The binder covers a patch of β-strands and adjoining loops on a DUF3575 domain-containing protein from Cyclobacterium. Much of this surface is nonpolar, built from leucine, isoleucine, valine and proline, while one part carries a histidine and several acidic side chains. Every effect on binding described here, like every structure, comes from computation rather than experiment.

The target sequence is: MAQGEFSKINTYASIGAVPGLEALMNVEILINDGGYLTWYGRAGLGYSGIILAEGGPGVLAAMTLLTGKKNHHLELNGGAFVGYDNYHDDTFVLPSLDLGYRFQKPSGGILFKVKAGILGLGLGLGYSF

The starting design, a minibinder of 74 residues, is: SIEDYIENMIDIIEIQVEKVKEKRKLKKELKENPEKAKEIKKKLADLQIETSIKMIEAGIKQMLLAVEIVLENQ

Two binder helices meet the target. Along helix 1, Met9, Ile12, Ile13, Gln16 and Val17 cover the region around target Pro19, Ile50 and Leu52, while Lys19, Val20, Lys23, Arg24 and Lys27 face target Glu54, His88 and Asp90. Helix 2 contributes Gln48, Met55, Gln62 and Met63. Each variant is made from the current lead and compared with it, beginning with the starting design.

Val20→Ala + Met63→Ile is predicted to be strongly deleterious. In the lead, Val20 rests against target Ala53, Glu54 and His88, and Met63 reaches target Leu76, Leu97, Asp98 and Leu99. Shorter side chains may leave both sites underfilled, but the variant cannot be placed reliably on the target, so its contacts are unknown.

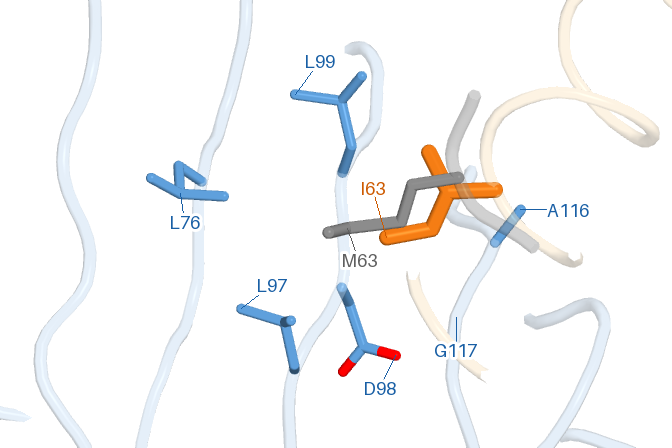
Met63→Ile is shown near target Leu76, Leu97 and Leu99, with the old side chain gray, the new one orange and target residues blue. These views use one predicted model apiece and draw its polar contacts as dashes; the text follows the consensus of the predictions, so the two can differ.

Ile12→Trp + Ile60→Val is predicted to bind far worse. Ile12 originally lies against target Pro19, whereas Ile60 only grazes target Leu97. No dependable model of the complex emerges. A bulky indole may be hard to fit beside the proline, although its effect cannot be separated from that of the valine.

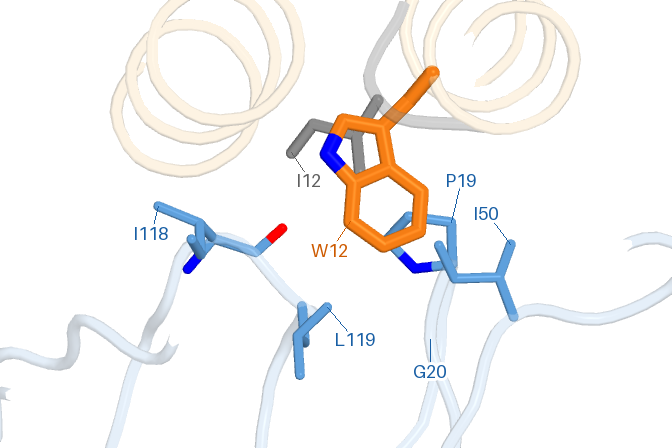
Ile12→Trp is shown with target Pro19, Ile50 and Ile118.

Arg24→Ser + Gln48→Ser is predicted to destabilize the complex. Arg24 leans on target His88, and Gln48 hydrogen-bonds to the backbone of target Val93. Neither serine keeps a lasting contact, probably because it is too short to span the gap. Binder Met55 also loses target Ile118, and a new hydrogen bond from binder Lys27 to the backbone of target Asp89 does not appear to compensate.

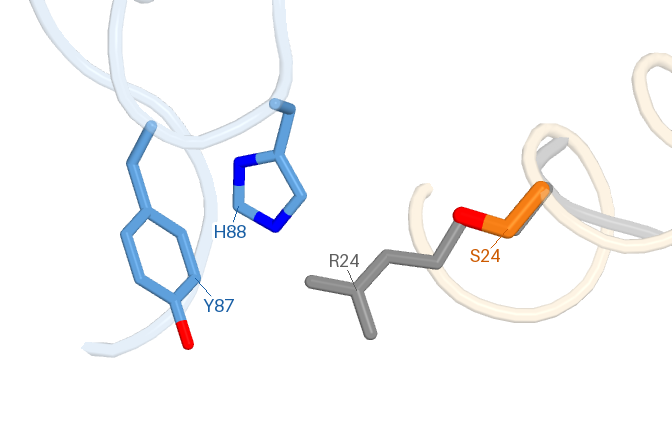
Arg24→Ser is shown beside target Tyr87 and His88.

For Gln62→Phe + Ala66→Phe, the predicted effect is deleterious. Phe62 keeps the glutamine's contact with target Gly117 and adds Pro19, while Phe66 settles against target Ala116, which alanine scarcely reaches. Binder Met55, however, loses target Ile118. The rings may gain local contact at the expense of the fit elsewhere along helix 2.

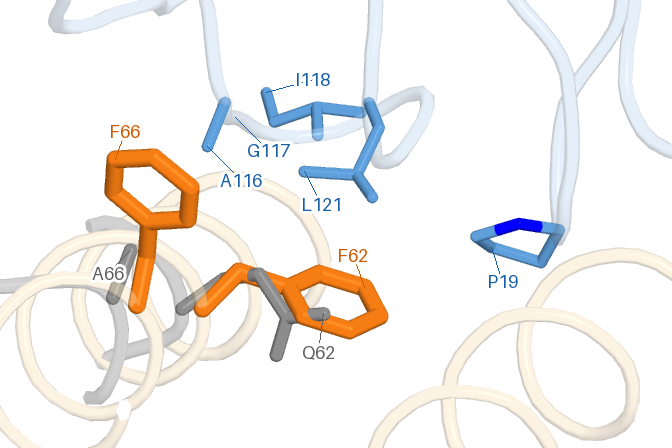
Gln62→Phe + Ala66→Phe is shown with target Pro19, Ala116 and Gly117.

Ile12→Leu + Val20→Ala is predicted to destabilize the complex severely. The mutations reshape the side chain against target Pro19 and shrink the one against target Ala53, Glu54 and His88, and the binding mode becomes uncertain. Both variants containing Ala20 fare badly, which suggests that valine's bulk matters, though neither tests it alone.

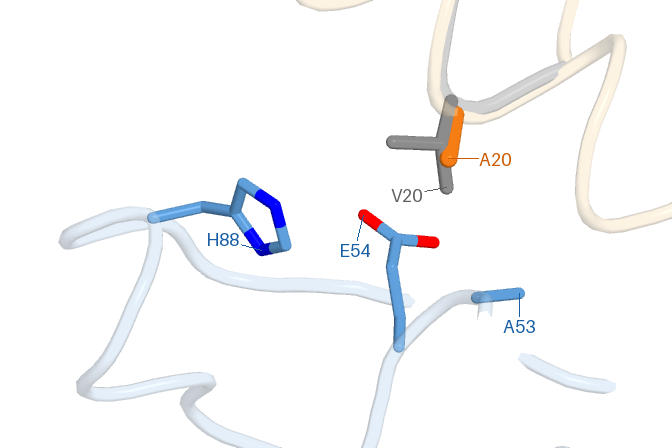
Val20→Ala is shown among target Ala53, Glu54 and His88.

With Tyr5→Trp + Met63→Gly, the design is predicted to bind much worse. Tyr5 only brushes target Ala116 and Leu121 in the lead, whereas Met63 sits among the target's leucines. Glycine removes that side chain and generally weakens helices, and tryptophan adds bulk at position 5. Either could contribute, and there is no trustworthy structure to distinguish them.

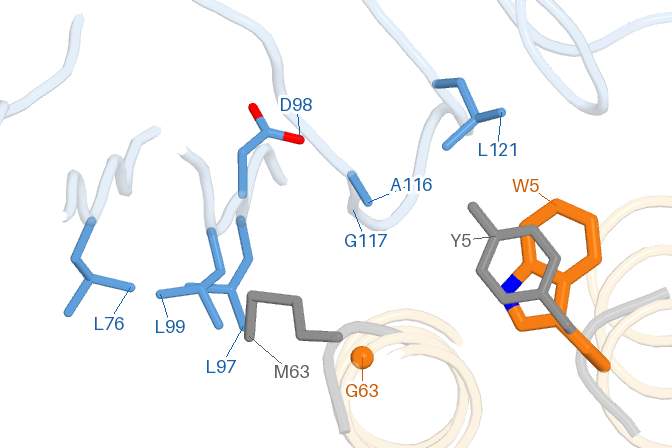
Tyr5→Trp + Met63→Gly is shown with target Leu76, Leu97, Leu99, Ala116 and Leu121.

Gly59→Asp + Gln62→Met is predicted to be deleterious. Where glycine hardly meets target Leu97 and Ile118, Asp59 presses against both and hydrogen-bonds to their backbones. Position 62 exchanges target Gly117 for Pro19, and binder Ile12 and Val17 gain contacts too. These additions do not explain the result, but the cost of stripping water from a carboxylate in nonpolar surroundings might.

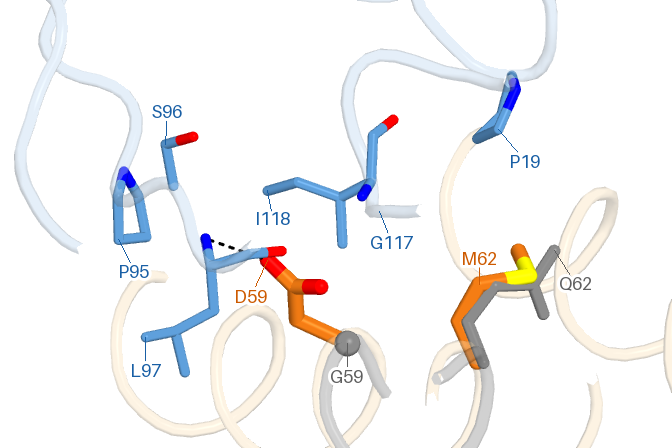
Gly59→Asp + Gln62→Met is shown with target Pro19, Leu97, Gly117 and Ile118.

Ile12→Trp + Lys23→Trp is predicted to be highly destabilizing. Lys23 forms salt bridges with target Glu54 and Asp90 and a hydrogen bond to the backbone of target Thr91. Tryptophan cannot replace that charge, and Trp12 again brings a large ring to the site beside target Pro19. Both explanations are tentative because the variant's placement is unresolved.

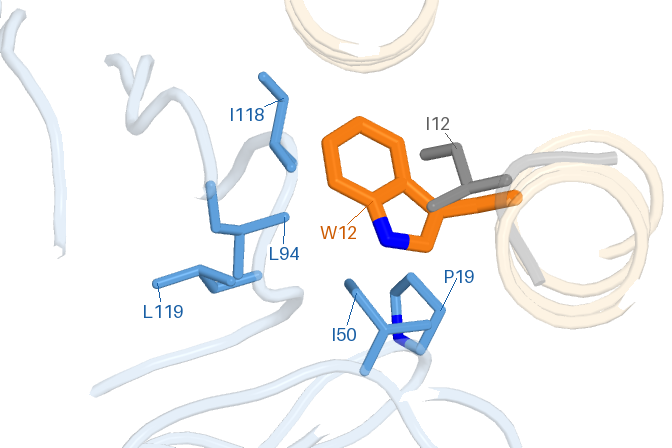
Ile12→Trp is shown near target Pro19, Ile50 and Ile118, with the variant superimposed on the lead's pose.

The variant Met55→Ile + Met63→Gln is predicted to bind far worse. Ile55 retains target Pro95 and Ile118 but no longer reaches Ile50. Gln63 hydrogen-bonds to the backbone of target Leu97, yet of methionine's packing partners it keeps only Leu99. A polar bond seems a poor exchange for the nonpolar coverage of the two methionines.

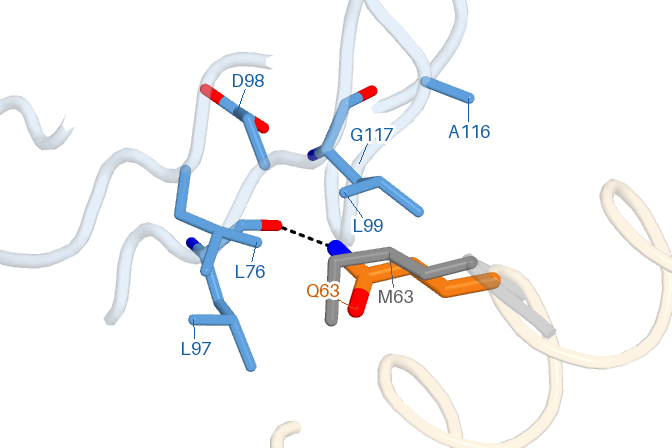
Met63→Gln is shown with target Leu76, Leu97, Asp98 and Leu99.

Met55→Asn + Met63→Gln is predicted to be severely deleterious. Polar amides now replace both methionines, which in the lead cover target Ile50, Pro95, Ile118 and the leucine cluster. The modelling yields no convincing arrangement, consistent with a need for hydrophobic side chains on this face of helix 2.

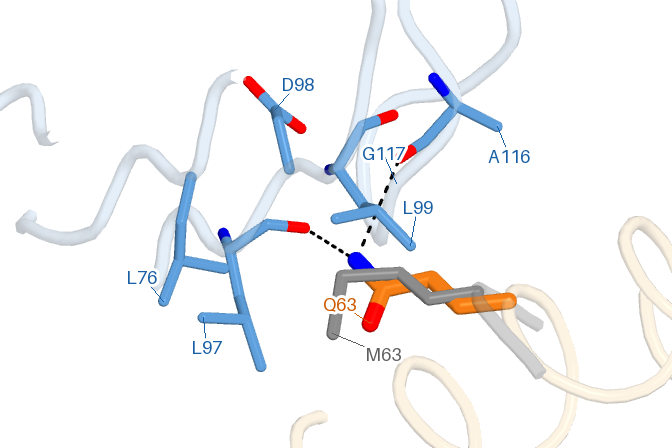
Met63→Gln is shown near target Leu76, Leu97, Leu99 and Ala116.

Met9→Gln + Ile13→Gly is predicted to destabilize the complex. Gln9 stays against target Pro19 and replaces packing on target Val18 with a hydrogen bond to its backbone. Gly13 gives up isoleucine's contact with target Leu52 and only skims Pro19 and Ile50. Binder Ile12 gains target Ile118, but Met55 loses target Ile50. The gap left at position 13 is a plausible cause.

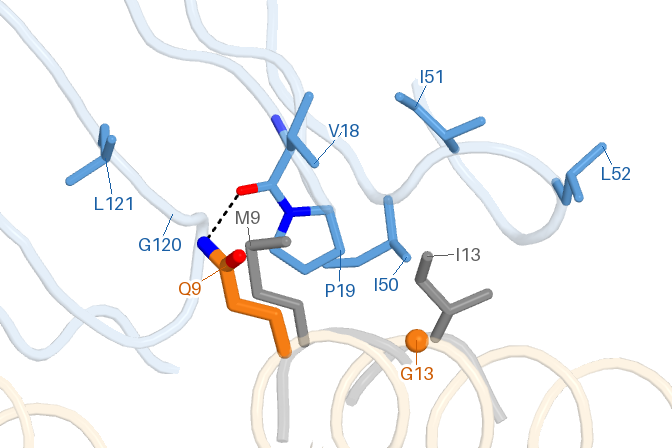
Met9→Gln + Ile13→Gly is shown with target Val18, Pro19, Ile50 and Leu52.

For Ile13→Tyr + Val20→Ser, the prediction is worse binding. Tyr13 meets target Ile50 in place of Pro19 and Leu52. Ser20 keeps target Ala53 and hydrogen-bonds to its backbone, but lets go of Glu54 and His88. Binder Val17, Lys27 and Met55 also lose packing, suggesting that the disturbance spreads across the interface.

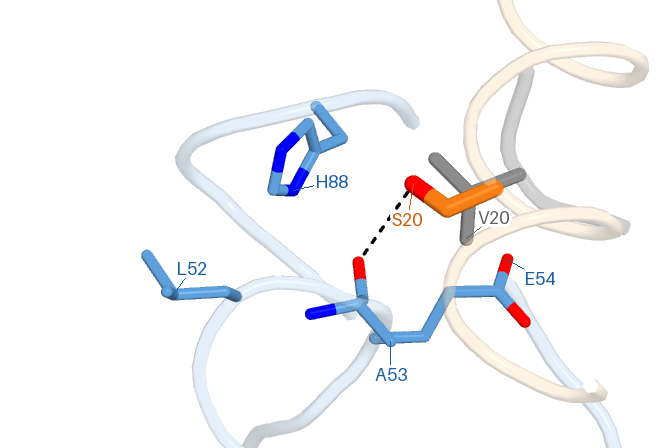
Val20→Ser is shown with target Leu52, Ala53, Glu54 and His88.

Tyr5→Phe + Gln16→Phe is predicted to be strongly deleterious. One mutation removes a hydroxyl near target Leu121, and the other puts a rigid ring where glutamine lies against target Ile50. Without a reliable bound structure, the cause remains open.

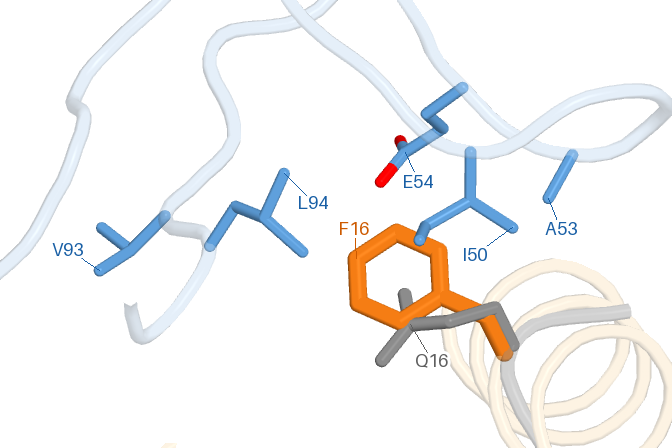
Gln16→Phe is shown near target Ile50, Ala53 and Leu94.

Lys19→Arg + Lys27→Arg is predicted to destabilize the complex greatly. The lysines form salt bridges with target Glu54 and Asp90, respectively, and the arginine variant has no well-defined position on the target. Since charge is preserved, the larger, flatter guanidinium group may fit poorly at one or both sites.

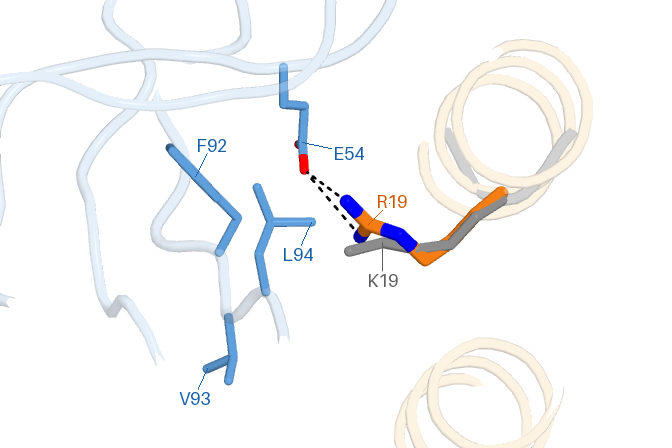
Lys19→Arg is shown with target Glu54, Phe92, Val93 and Leu94.

With Lys19→His + Ile56→Val, the design is predicted to bind worse. His19 loses the salt bridge to target Glu54 and finds no stable partner, while binder Lys23 loses its hydrogen bond to target Thr91. Val56 sits against target Pro95, where isoleucine lightly touches Pro95, Leu97 and Ile118. This pair alone cannot show which mutation is responsible.

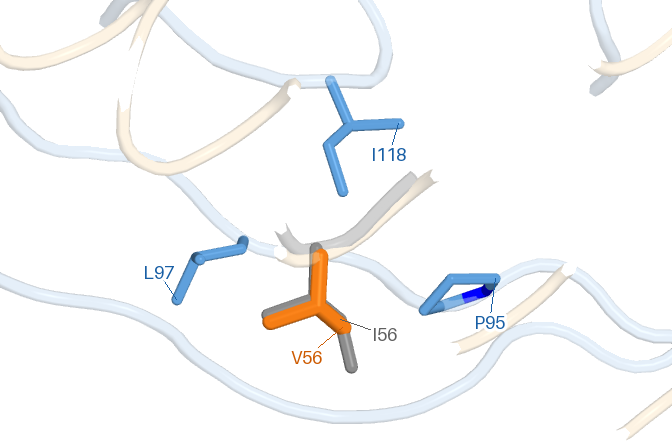
Ile56→Val is shown with target Pro95, Leu97 and Ile118.

Met9→Ser + Arg24→Gln is predicted to be beneficial, and it becomes the current lead. Ser9 keeps target Pro19 but releases Val18, and Gln24 preserves the contact with target His88 that Ser24 lacks. Binder Val17 gains target Ala53, and Lys27 gains a hydrogen bond to the backbone of target Asp89, although Lys23 loses its salt bridge to target Glu54. Helix 1 may be seated more favorably, but neither mutation can be credited alone. Both are carried forward.

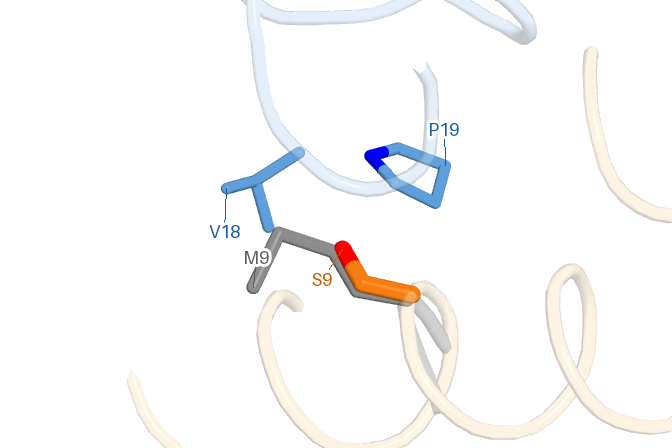
Met9→Ser is shown beside target Val18 and Pro19.

Lys19→Leu + Gln62→Arg is predicted to bind far worse than this new lead. Leu19 forfeits the salt bridge to target Glu54. Arg62 keeps target Gly117, hydrogen-bonds to its backbone and reaches Pro19. Binder Tyr5 and Ile12 gain packing, and Lys23 regains target Glu54 while losing Thr91. As in the Phe62 variant, binder Met55 loses target Ile118, so a large residue at position 62 may unsettle helix 2.

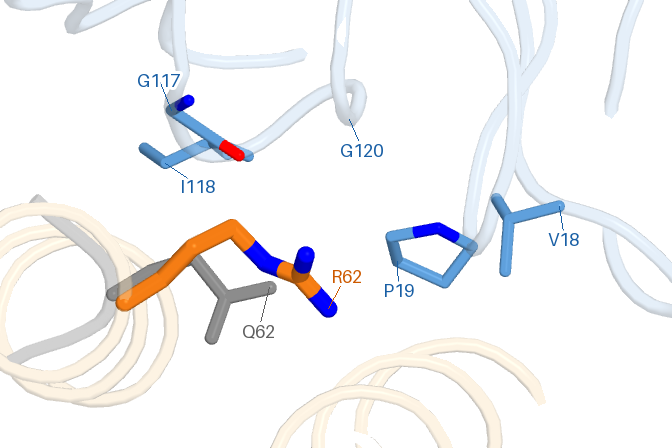
Gln62→Arg is shown with target Pro19, Gly117 and Ile118.

Lys19→His + Leu65→Asn is predicted to stabilize the complex, and both mutations join the current lead. His19 again gives up target Glu54, and position 65 makes no persistent target contact before or after. The gains lie elsewhere: binder Tyr5 hydrogen-bonds to the backbones of target Val18 and Leu121, and Gln16 adds target Ala53. These may outweigh the loss of Lys23's bond to target Thr91 and Lys27's packing against target Asp90. Because His19 also occurs in a deleterious variant, the benefit may depend on Asn65 or on the mutations already adopted.

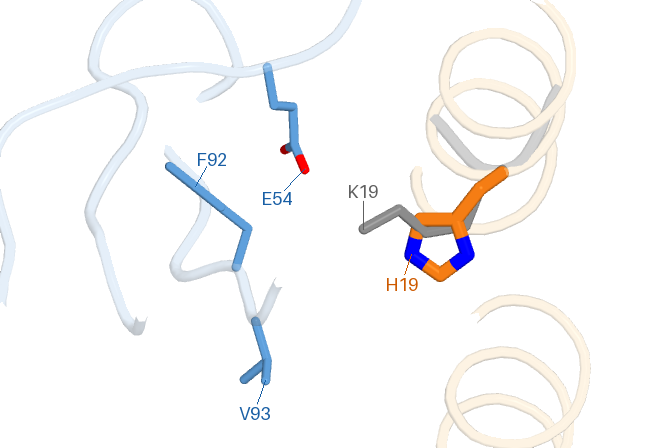
Lys19→His is shown with target Glu54, Phe92 and Val93.

Val17→Ala + Gln48→Lys is predicted to be deleterious, leaving the lead unchanged. Val17 covers target Leu52 and Ala53, whereas alanine only just reaches Ala53. Lys48 loses glutamine's hydrogen bond to target Val93 and forms nothing lasting in its place. Binder Ile13 also shifts from target Leu52 to Ile50, and Val20 loses target Ala53, suggesting a looser hold by both helices.

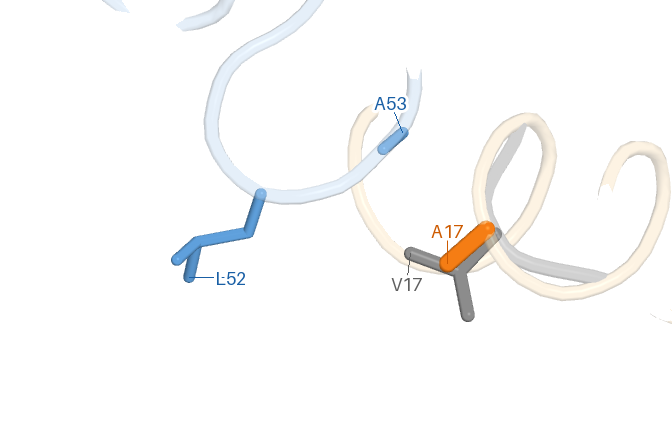
Val17→Ala is shown beside target Leu52 and Ala53.

The best design overall carries Met9→Ser + Lys19→His + Arg24→Gln + Leu65→Asn. It is predicted to bind far better than the starting design, and its interface is modelled with confidence.

Its sequence is: SIEDYIENSIDIIEIQVEHVKEKQKLKKELKENPEKAKEIKKKLADLQIETSIKMIEAGIKQMLNAVEIVLENQ

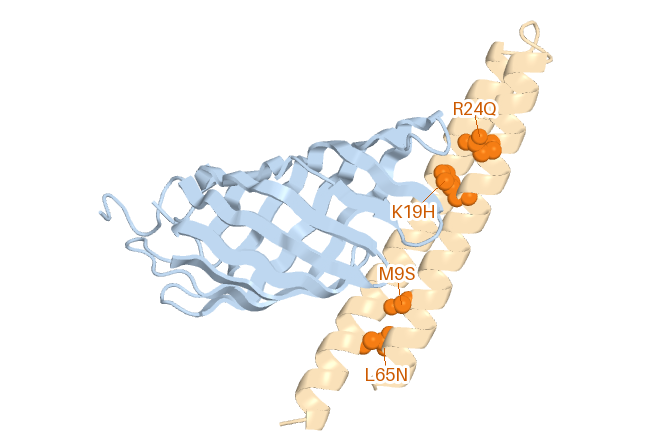
The final complex is shown with the target pale blue, the binder pale orange and the side chains that differ from the start as orange spheres.

Against this target, the predictions favor a binder that covers the nonpolar surface with aliphatic side chains and methionines of closely matched size. On helix 2, long, flexible Met55 spans target Ile50, Pro95 and Ile118, and Met63 lies among target Leu76, Leu97 and Leu99. On helix 1, Ile12, Ile13, Val17 and Val20 form a ridge running from target Pro19 past Leu52 and Ala53 to His88.

The favored polar groups are those that reach exposed backbone or acidic residues: Tyr5 at the backbones of target Val18 and Leu121, Gln48 at that of target Val93, and Lys23 and Lys27 at target Asp90, with Lys23 also pairing with target Glu54 in the final model. Glutamine suits binder positions 16, 24 and 62, position 9 can be as small as serine, and a salt bridge from position 19 is dispensable in at least one setting.

The predictions disfavor variants that shorten the hydrophobic side chains of the ridge, shorten Met55 or Met63, or make these positions polar. They also disfavor those with large rings at positions 12, 16 or 62, a charge at position 59, or arginine at both 19 and 27. Since every variant carries two mutations, these preferences are inferences from pairs. Taken together, they favor keeping the existing nonpolar fit intact over adding bulk or hydrogen bonds at its expense.